The starting design is a 64-residue minibinder made of two helices joined by a short loop. It lies against a largely helical patch on its target, a protein kinase domain-containing protein from Gemmatimonadota. All structures and binding effects described here are computed predictions, not laboratory findings.

Target sequence: MKSALVEQLGAALGPAYTIERELEGGGMAHVFVAFDDTLQRRVAVKVLPEHMAAAVSVDRFRREILLSASLQHPHIVGVLSAGIADGLPFFVMPYVDGESLGTRLLTRGRLTVPQAVSIMKDVARALAYAHERGVVHRDIKPHNILLAGGAATVTDFGVAKALSSAQRSGDGRSATLTDAGTSLGTPLYMAPEQAAAERSIDARADVYALGHARS

Starting binder sequence: SEEEELAEFRRQFEARLDEIDAQGRKTMANGGDNVELLAELNELFVDLFRYIREAAERRARARQ

In silico complex, binder last:
């Protein structure tokens, strides 16, 4: 039996997409894998859960997410589209068949120096590319770096800004503190047990991911 | 120009990464520990993000 969310998401995505499965996620969203029958490739679909969607202007969130849609870079997981299903905002991105750096650190420990250098080069290039186009990732952390095929790609560009900008309470200080204050304890070389003890990776602003751009 | 400044920052950042990579490979070949080099990499990453954030804030203020 399919959930009401899956049924509404299928309707919102349209007939070109077939929802294949829900990923067991941590963090902020329901994440689905769908097949794009037109382009013959998989996509990931992230849906804000009801409690987060209730805290934001859904239309403003969607508009902010779509500002990231122009980003096309080998080390950025871009946004392909965004919409609303069952009153919940969602966005569509290419599927990356790999694991996050956060999971990699927790399960297999410290990176070697060559691994860390390779990842940092990929991320730096992604950030510079986006910055030239007026887009700043406000929430760079190991969980937002996906590892696949020997390359790192940055995901969730624009999501932190979209959440902050769309927040109904108007408390930008709270969102800013989360972005600024939560990432100091999760460096790229940190051992898995230390990283887990510092705080939830999803709940923290990374030291290297302090959000700030306005347009 | 800001574009020229970012390009120069990137060049210096990647050059330092290449130096650290070379040193890390030497340390591994000698059976040593790379904790200090990993700490330096983390500091460089912090510097990168601080630079990007500050540049974005300057751009935002200039538009005000």
């Amino acid at each position: 039996m399919k959930s009401a969310l899956v049924e509404q998401l299928g309707a919102a995505l349209g007939p070109a997409y077939t929802i294949e499965r829900e990923l067991e996620g941590g963090g902020m969203a329901h994440v689905f894998v769908a097949f794009d029958d037109t382009l013959q490739r998989r996509v990931a679909v992230k849906v804000l859960p009801e409690h987060m969607a209730a805290a934001v202007s859904v239309d403003r969130f969607r508009r902010e997410i779509l500002l990231s849609a122009s980003l096309q870079h080998p080390h950025i997981v871009g946004v392909l589209s965004a919409g609303i299903a069952d009153g919940l905002p969602f966005f569509v991105m290419p599927y990356v068949d790999g694991e996050s750096l956060g999971t990699r650190l927790l399960t297999r420990g410290r990176l070697t120096v060559p691994q860390a250098v390779s990842i940092m080069k990929d991320v730096a290039r992604a950030l510079a590319y986006a910055h030239e186009r007026g887009v700043v990732h406000r929430d760079i952390k190991p969980h937002n770096i996906l590892l696949a095929g020997g390359a790192a790609t940055v995901t969730d560009f624009g999501v932190a800004k979209a959440l902050s900008s769309a927040q109904r309470s108007g408390d930008g200080r709270s969102a800013t503190l989360t972005d600024a204050g939560t990432s100091l304890g999760t460096p790229l070389y940190m051992a898995p047990e230390q990283a887990a003890a510092e705080r939830s990776i999803d709940a923290r602003a990374d030291v290297y991911a302090l959000g700030h751009a306005r347009s | 120009s800001e574009e020229e400044e970012l390009a120069e920052f990137r060049r210096q950042f990647e050059a330092r990464l290449d130096e650290i990579d070379a040193q890390g490979r030497k340390t591994m070949a000698n059976g040593g520990d790379n904790v200090e080099l990993l700490a330096e990499l983390n500091e460089l990453f912090v510097d990168l993000f601080r630079y990007i954030r500050e540049a974005a804030e300057r751009r935002a203020r200039a538009r005000q």

Helix 1 of the binder lays F13 and L17 against the target's M120, while its E14 and D18 form salt bridges with the target's R125 and K121. Helix 2 runs from L38, near the target's V113, past F45, which meets M120, V123, I140 and L188, to I52 and R59 at the target's H131. Each round tests one or two replacements on the best design so far, called the incumbent. Replacements always belong to the binder, and the residues they touch belong to the target.

Round 1 makes E57Q/R59F in helix 2. E57 has no steady partner, while R59 hydrogen-bonds to the backbone of H131. Upon these replacements, the complex is predicted to form far less readily, and the starting design stays. Q57 also makes no lasting contact, and F59 rests against H131. A phenyl ring cannot replace arginine as a hydrogen-bond donor, which may explain the loss, although the two changes are not separated.

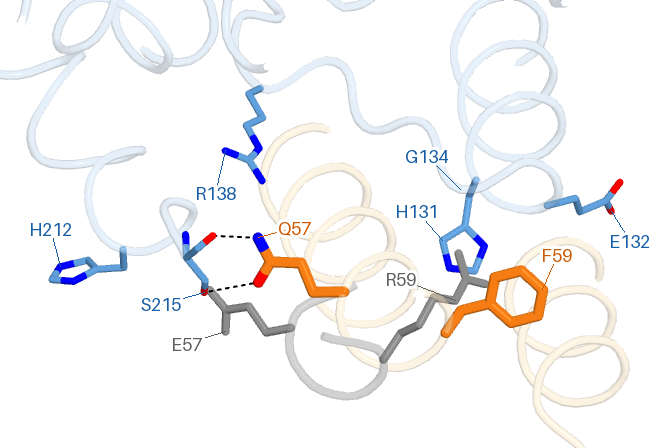
E57Q/R59F near the target's H131, E132 and G134, with old side chains gray, new ones orange and target residues blue. These views use one predicted model apiece and draw its polar contacts as dashes; the text follows the consensus of the predictions, so the two can differ.

Round 2 tries R10Q in helix 1, where the arginine lies against A128. The complex with this variant is predicted to bind more tightly than the incumbent, so Q10 is carried forward. Glutamine only brushes A124, R125 and A128, but the binder's L48 gains L127 and its A55 gains H131. Removing a positive charge near the target's R125 may help, as may the closer seating of helix 2.

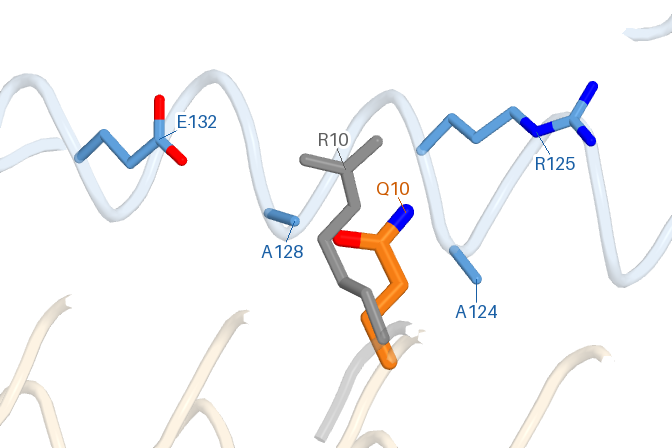
R10Q beside the target's A124, R125 and A128.

Round 3 combines Q10M/I52M. Q10 has only those light contacts, and I52 leans on H131. According to the prediction, the variant binds better than the incumbent, and both methionines are kept. M10 settles onto A124 and A128, while M52 spans L127, A128 and H131. Alanines leave shallow, nonpolar spaces on a helix surface, and flexible, unbranched methionine probably fills them well. The credit belongs to the pair.

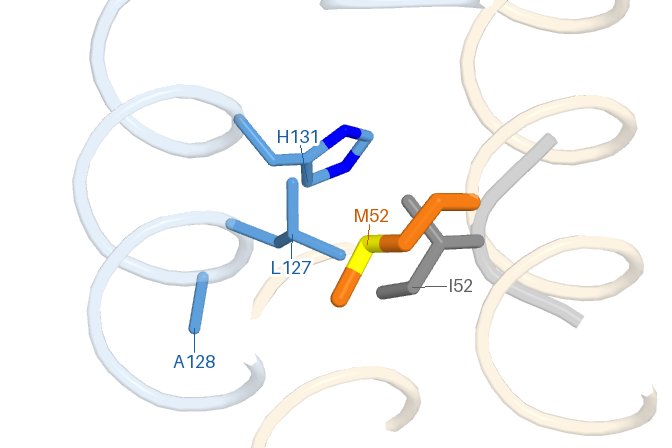
I52M with the target's L127, A128 and H131.

Round 4 makes L38F/F49L in helix 2. In the incumbent, L38 touches V113, and F49 touches L127 and I140. The expected effect on affinity is beneficial, and this variant becomes the incumbent. F38 spreads across R110, L111, T112, V113 and Y189, while the smaller L49 keeps I140 and gives up L127. The broad ring covering the target's loops is a plausible source of the gain, but L49 may contribute too.

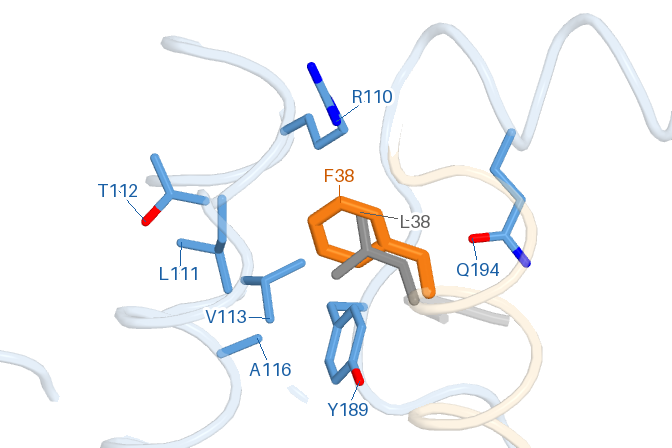
L38F among the target's R110, L111, T112, V113 and Y189.

Round 5 tests R25K in helix 1, where arginine rests on P114. The binder with R25K is predicted to roughly match the incumbent, and R25 stays. Lysine makes the same contact, presumably because either residue can lay its hydrocarbon stem against the proline ring.

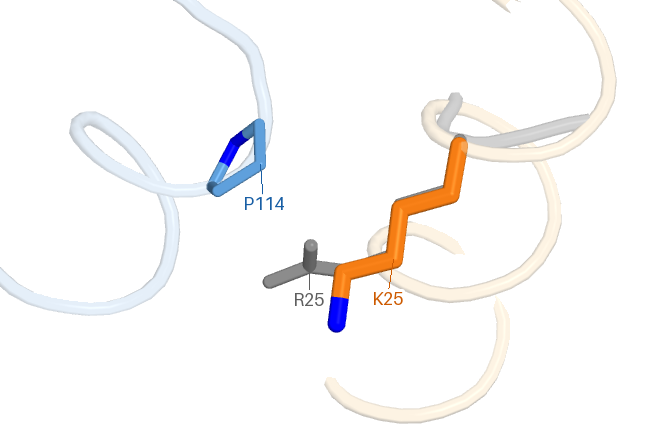
R25K next to the target's P114.

Round 6 makes M10L/M52K. M10 at this point covers A124, R125 and A128, and M52 covers L127, A128 and H131. With these replacements, the modelled complex forms far less readily, so both methionines remain. The binder shifts, and L10 merely grazes A124 and A128. K52 still touches L127 and H131 and even hydrogen-bonds to the backbone of L127, but it loses A128. Branched leucine may fit poorly, and a charge may be costly in this nonpolar patch. A new hydrogen bond does not guarantee a better interface.

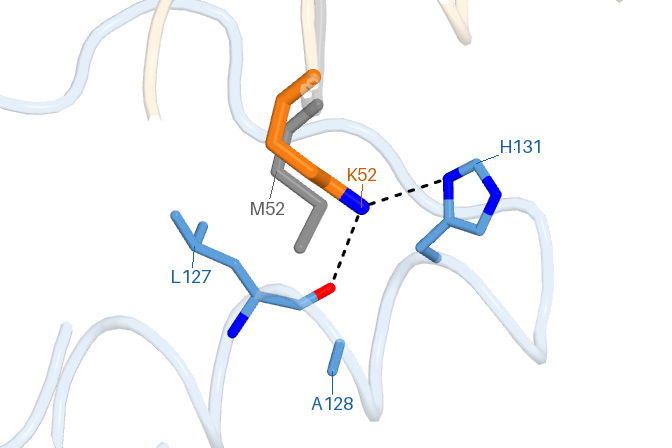
M52K beside the target's L127, A128 and H131.

Round 7 tries L37K in helix 2, where leucine makes glancing contact with V113. The variant complex is computed to bind about as tightly as the incumbent, which is retained. Lysine grazes V113 in the same way, suggesting an edge position where a charge can remain in water.

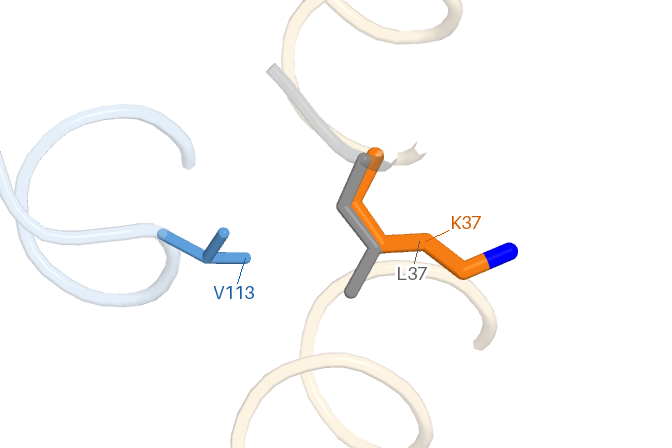
L37K near the target's V113.

Round 8 pairs L17E/V46Y. L17 sits against V117, M120 and K121, while V46 has no regular contact. The prediction is that this variant binds far worse than the incumbent, and it is dropped. E17 touches K121 and hydrogen-bonds to its backbone, but lets go of V117 and M120. Y46 finds no partner. The likely cost is a carboxylate where leucine covers nonpolar surface, even with a lysine close by.

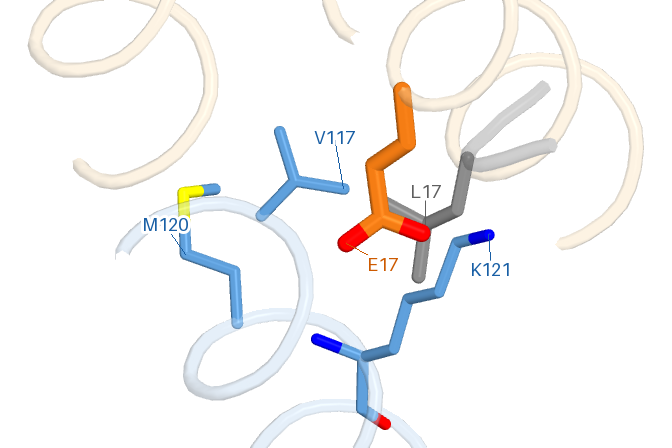
L17E with the target's V117, M120 and K121.

Round 9 makes L17W/R53N. L17 has the same partners as before, and R53, in helix 2, skims R138. The expected effect on affinity is strongly detrimental, and neither replacement is kept. W17 retains leucine's contacts and adds A124, while N53 brushes R138 and L184. However, the binder's F13 loses A124 and its M10 loses R125. The bulky indole may crowd its neighbors out of place.

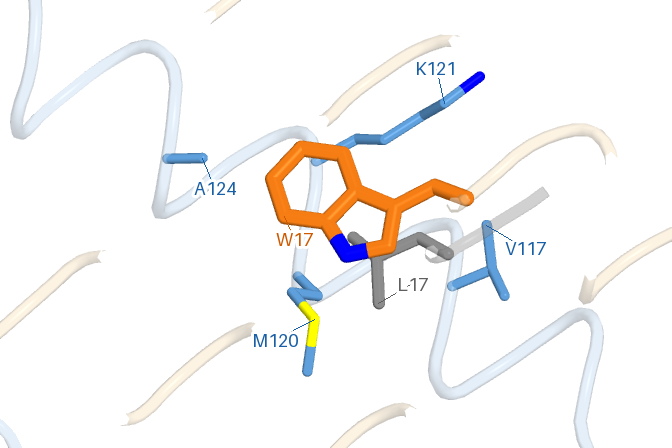
L17W against the target's V117, M120, K121 and A124.

Round 10 tests L17V/L41M. Both leucines touch M120, one from each helix, and L17 also meets V117 and K121. The binder with L17V/L41M is predicted to underperform the incumbent, so the leucines stay. V17 keeps V117 and K121 but loses M120, while M41 holds M120 and extends to V113 and A116. Valine may be too short here, though the methionine could share in the loss.

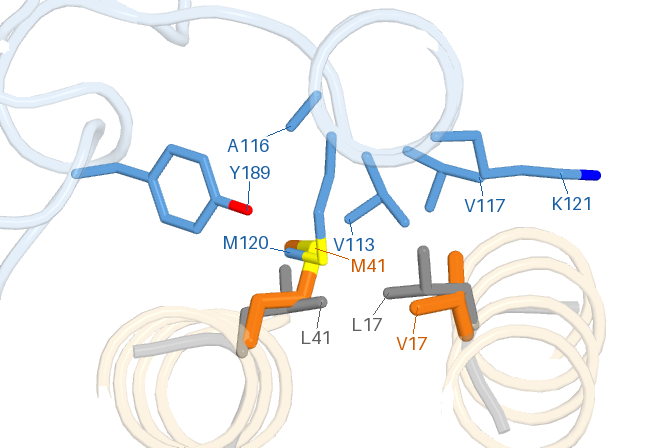
L17V/L41M around the target's V113, A116, V117, M120 and K121.

Round 11 makes F13E/A56L. F13 lies over M120 and A124, and A56, in helix 2, touches V136. Upon this change, the complex is expected to form far less readily, and the incumbent stands. E13 has no stable contact, whereas L56 reaches H131 and G134 as well as V136. Losing a central aromatic group probably outweighs anything added at the rim, but L56 is not tested alone.

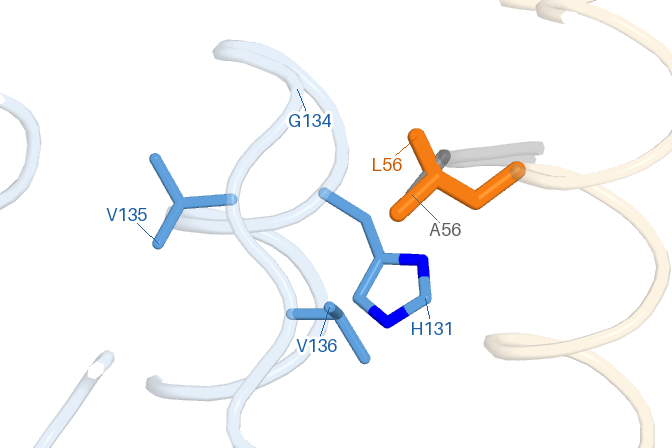
A56L by the target's H131, G134 and V136.

Round 12 tries R53L, replacing the arginine that skims R138. The modelled complex binds about as tightly as the incumbent, and R53 is retained. L53 makes fuller contact with R138, and the binder's F38 gains a backbone hydrogen bond to Y189. These contacts do not explain why the predicted affinity stays level.

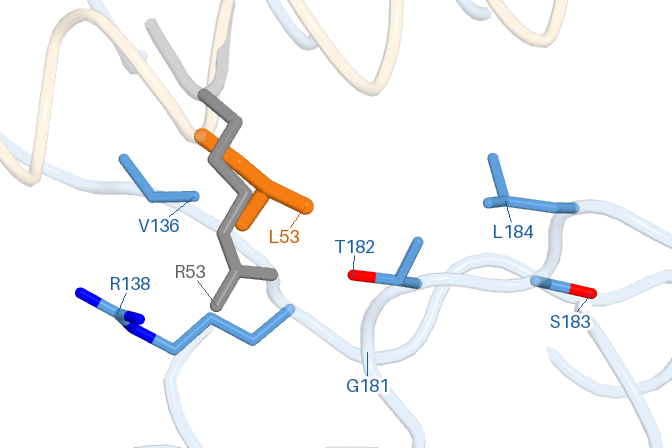
R53L near the target's V136, R138 and L184.

Round 13 combines N34L/L48I. N34, in the binder's loop, touches V113, and L48 touches A124 and L127. According to the prediction, the variant binds much like the incumbent, and it is not adopted. L34 keeps V113, while I48 keeps only A124. The binder shifts, bringing its N42 against Y189 and its R25 away from P114, so small gains and losses may cancel.

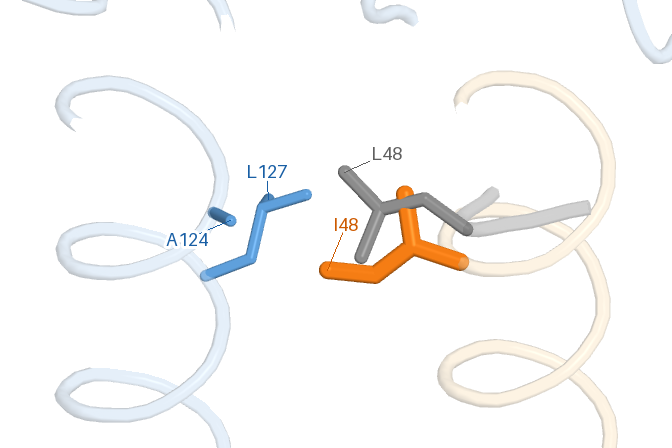
L48I with the target's A124 and L127.

Round 14 tests N42R in helix 2, where asparagine lightly touches P187 and Y189. No real effect on affinity is expected, and N42 stays. Arginine finds no lasting partner, which suggests that the original contacts contribute little.

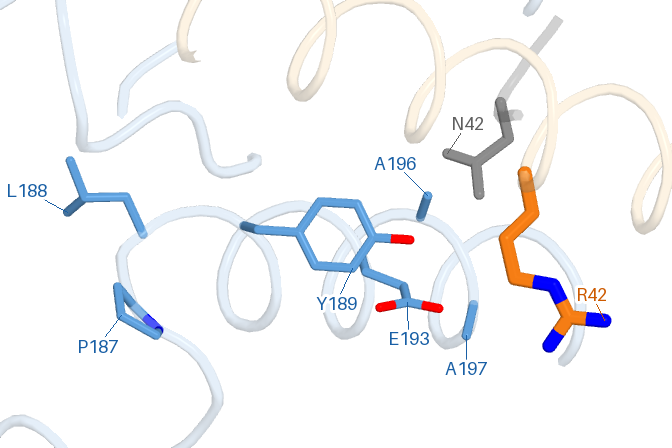
N42R near the target's P187, L188 and Y189.

Round 15 makes E19K/A39Q, at positions with no steady target contact. The binder with these replacements is predicted to match the incumbent, which remains in place. K19 stays clear of the target, and Q39 just reaches Y189. Even a charge reversal seems tolerable away from the interface.

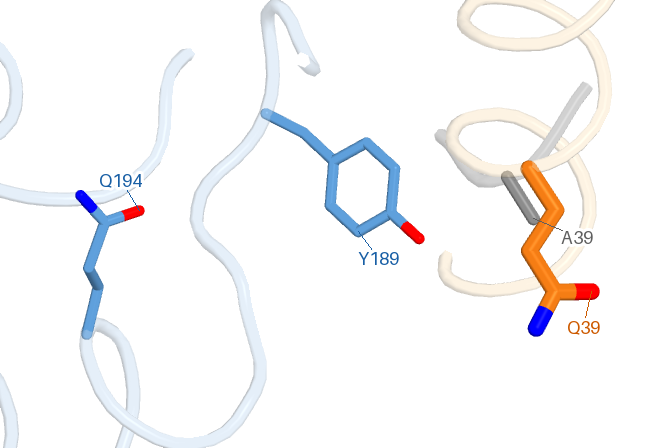
A39Q near the target's Y189 and Q194.

Round 16 tries N34V at the loop residue that touches V113. Upon N34V, the modelled complex forms about as readily as before, and asparagine stays. Valine touches V113 too. Together with the leucine tried earlier, this suggests that extra hydrophobicity earns little here.

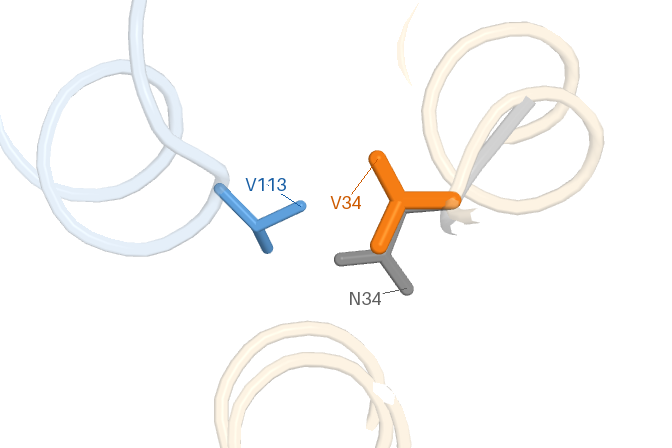
N34V beside the target's V113, with the old binder laid onto the new pose.

Round 17 makes L17Q/F38V. L17 covers V117, M120 and K121, and F38 covers R110 through V113 along with Y189. The variant complex is predicted to bind far less tightly than the incumbent and is set aside. Q17 loses M120, as does the binder's F13, and V38 retains only a faint touch on V113. Nonpolar coverage shrinks at both sites, and either could account for much of the loss.

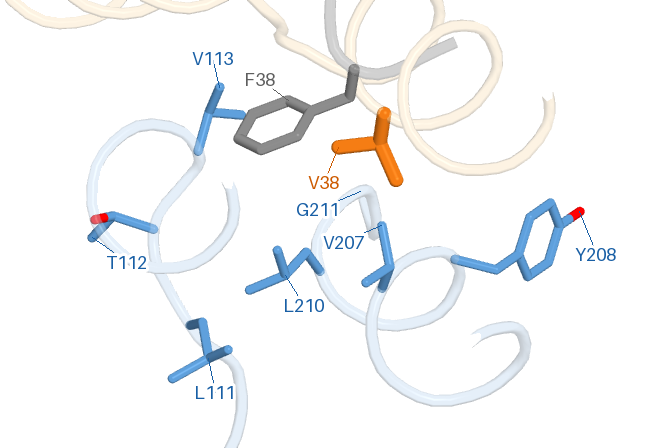
F38V by the target's L111, T112 and V113.

Round 18 pairs L17W/A55F. L17 again starts on V117, M120 and K121, while A55, in helix 2, grazes H131. By the prediction, this variant binds far worse than the incumbent, and it is not carried forward. W17 gains A124 but loses V117, and F55 makes no steady contact. The binder's R59 adds a hydrogen bond to the backbone of E132, but its F13 loses M120. Tryptophan has now accompanied a large loss with two different partners, disturbing F13 each time, which strengthens the case for crowding.

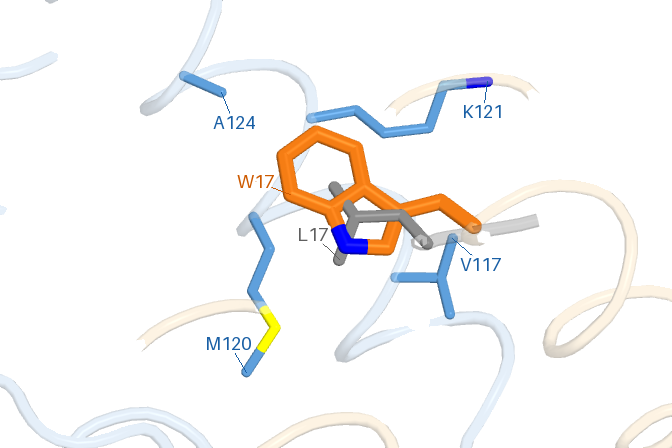
L17W among the target's V117, M120, K121 and A124.

The best design overall is the incumbent from round 4, which carries R10M/L38F/F49L/I52M. It is predicted to bind far better than the starting design, and its interface is modelled with confidence.

Final binder sequence: SEEEELAEFMRQFEARLDEIDAQGRKTMANGGDNVELFAELNELFVDLLRYMREAAERRARARQ

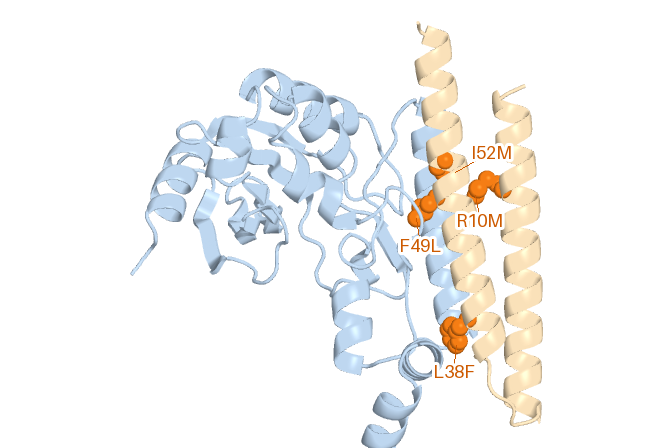
The final complex, with the target pale blue, the binder pale orange and the side chains that differ from the start as orange spheres.

For this target, the predictions favor well-fitted nonpolar coverage of the helix running from V113 to H131. At the center, the binder's F13 and L17 meet the target's M120. Leucine appears to be the right size at 17, since every variant with a shorter, bulkier or polar residue there fares worse, though always alongside another replacement. Methionines at binder positions 10 and 52 suit the shallow surface around the target's A124, L127 and A128. An aromatic ring at 38, introduced together with L49, covers the target's R110 to V113 and Y189.

The binder's R59 hydrogen bond to the backbone of H131 looks worth preserving. Its F45 and the salt bridges from E14 and D18 persist in the final model, although no round tests them. Binder positions 19, 25, 34, 37, 39 and 42 accept the replacements tried with little predicted change, as does leucine at 53. The predictions argue against charges at 13, 17 or 52, a small residue at 38, and bulk at 17 that gains contacts at the expense of its neighbors.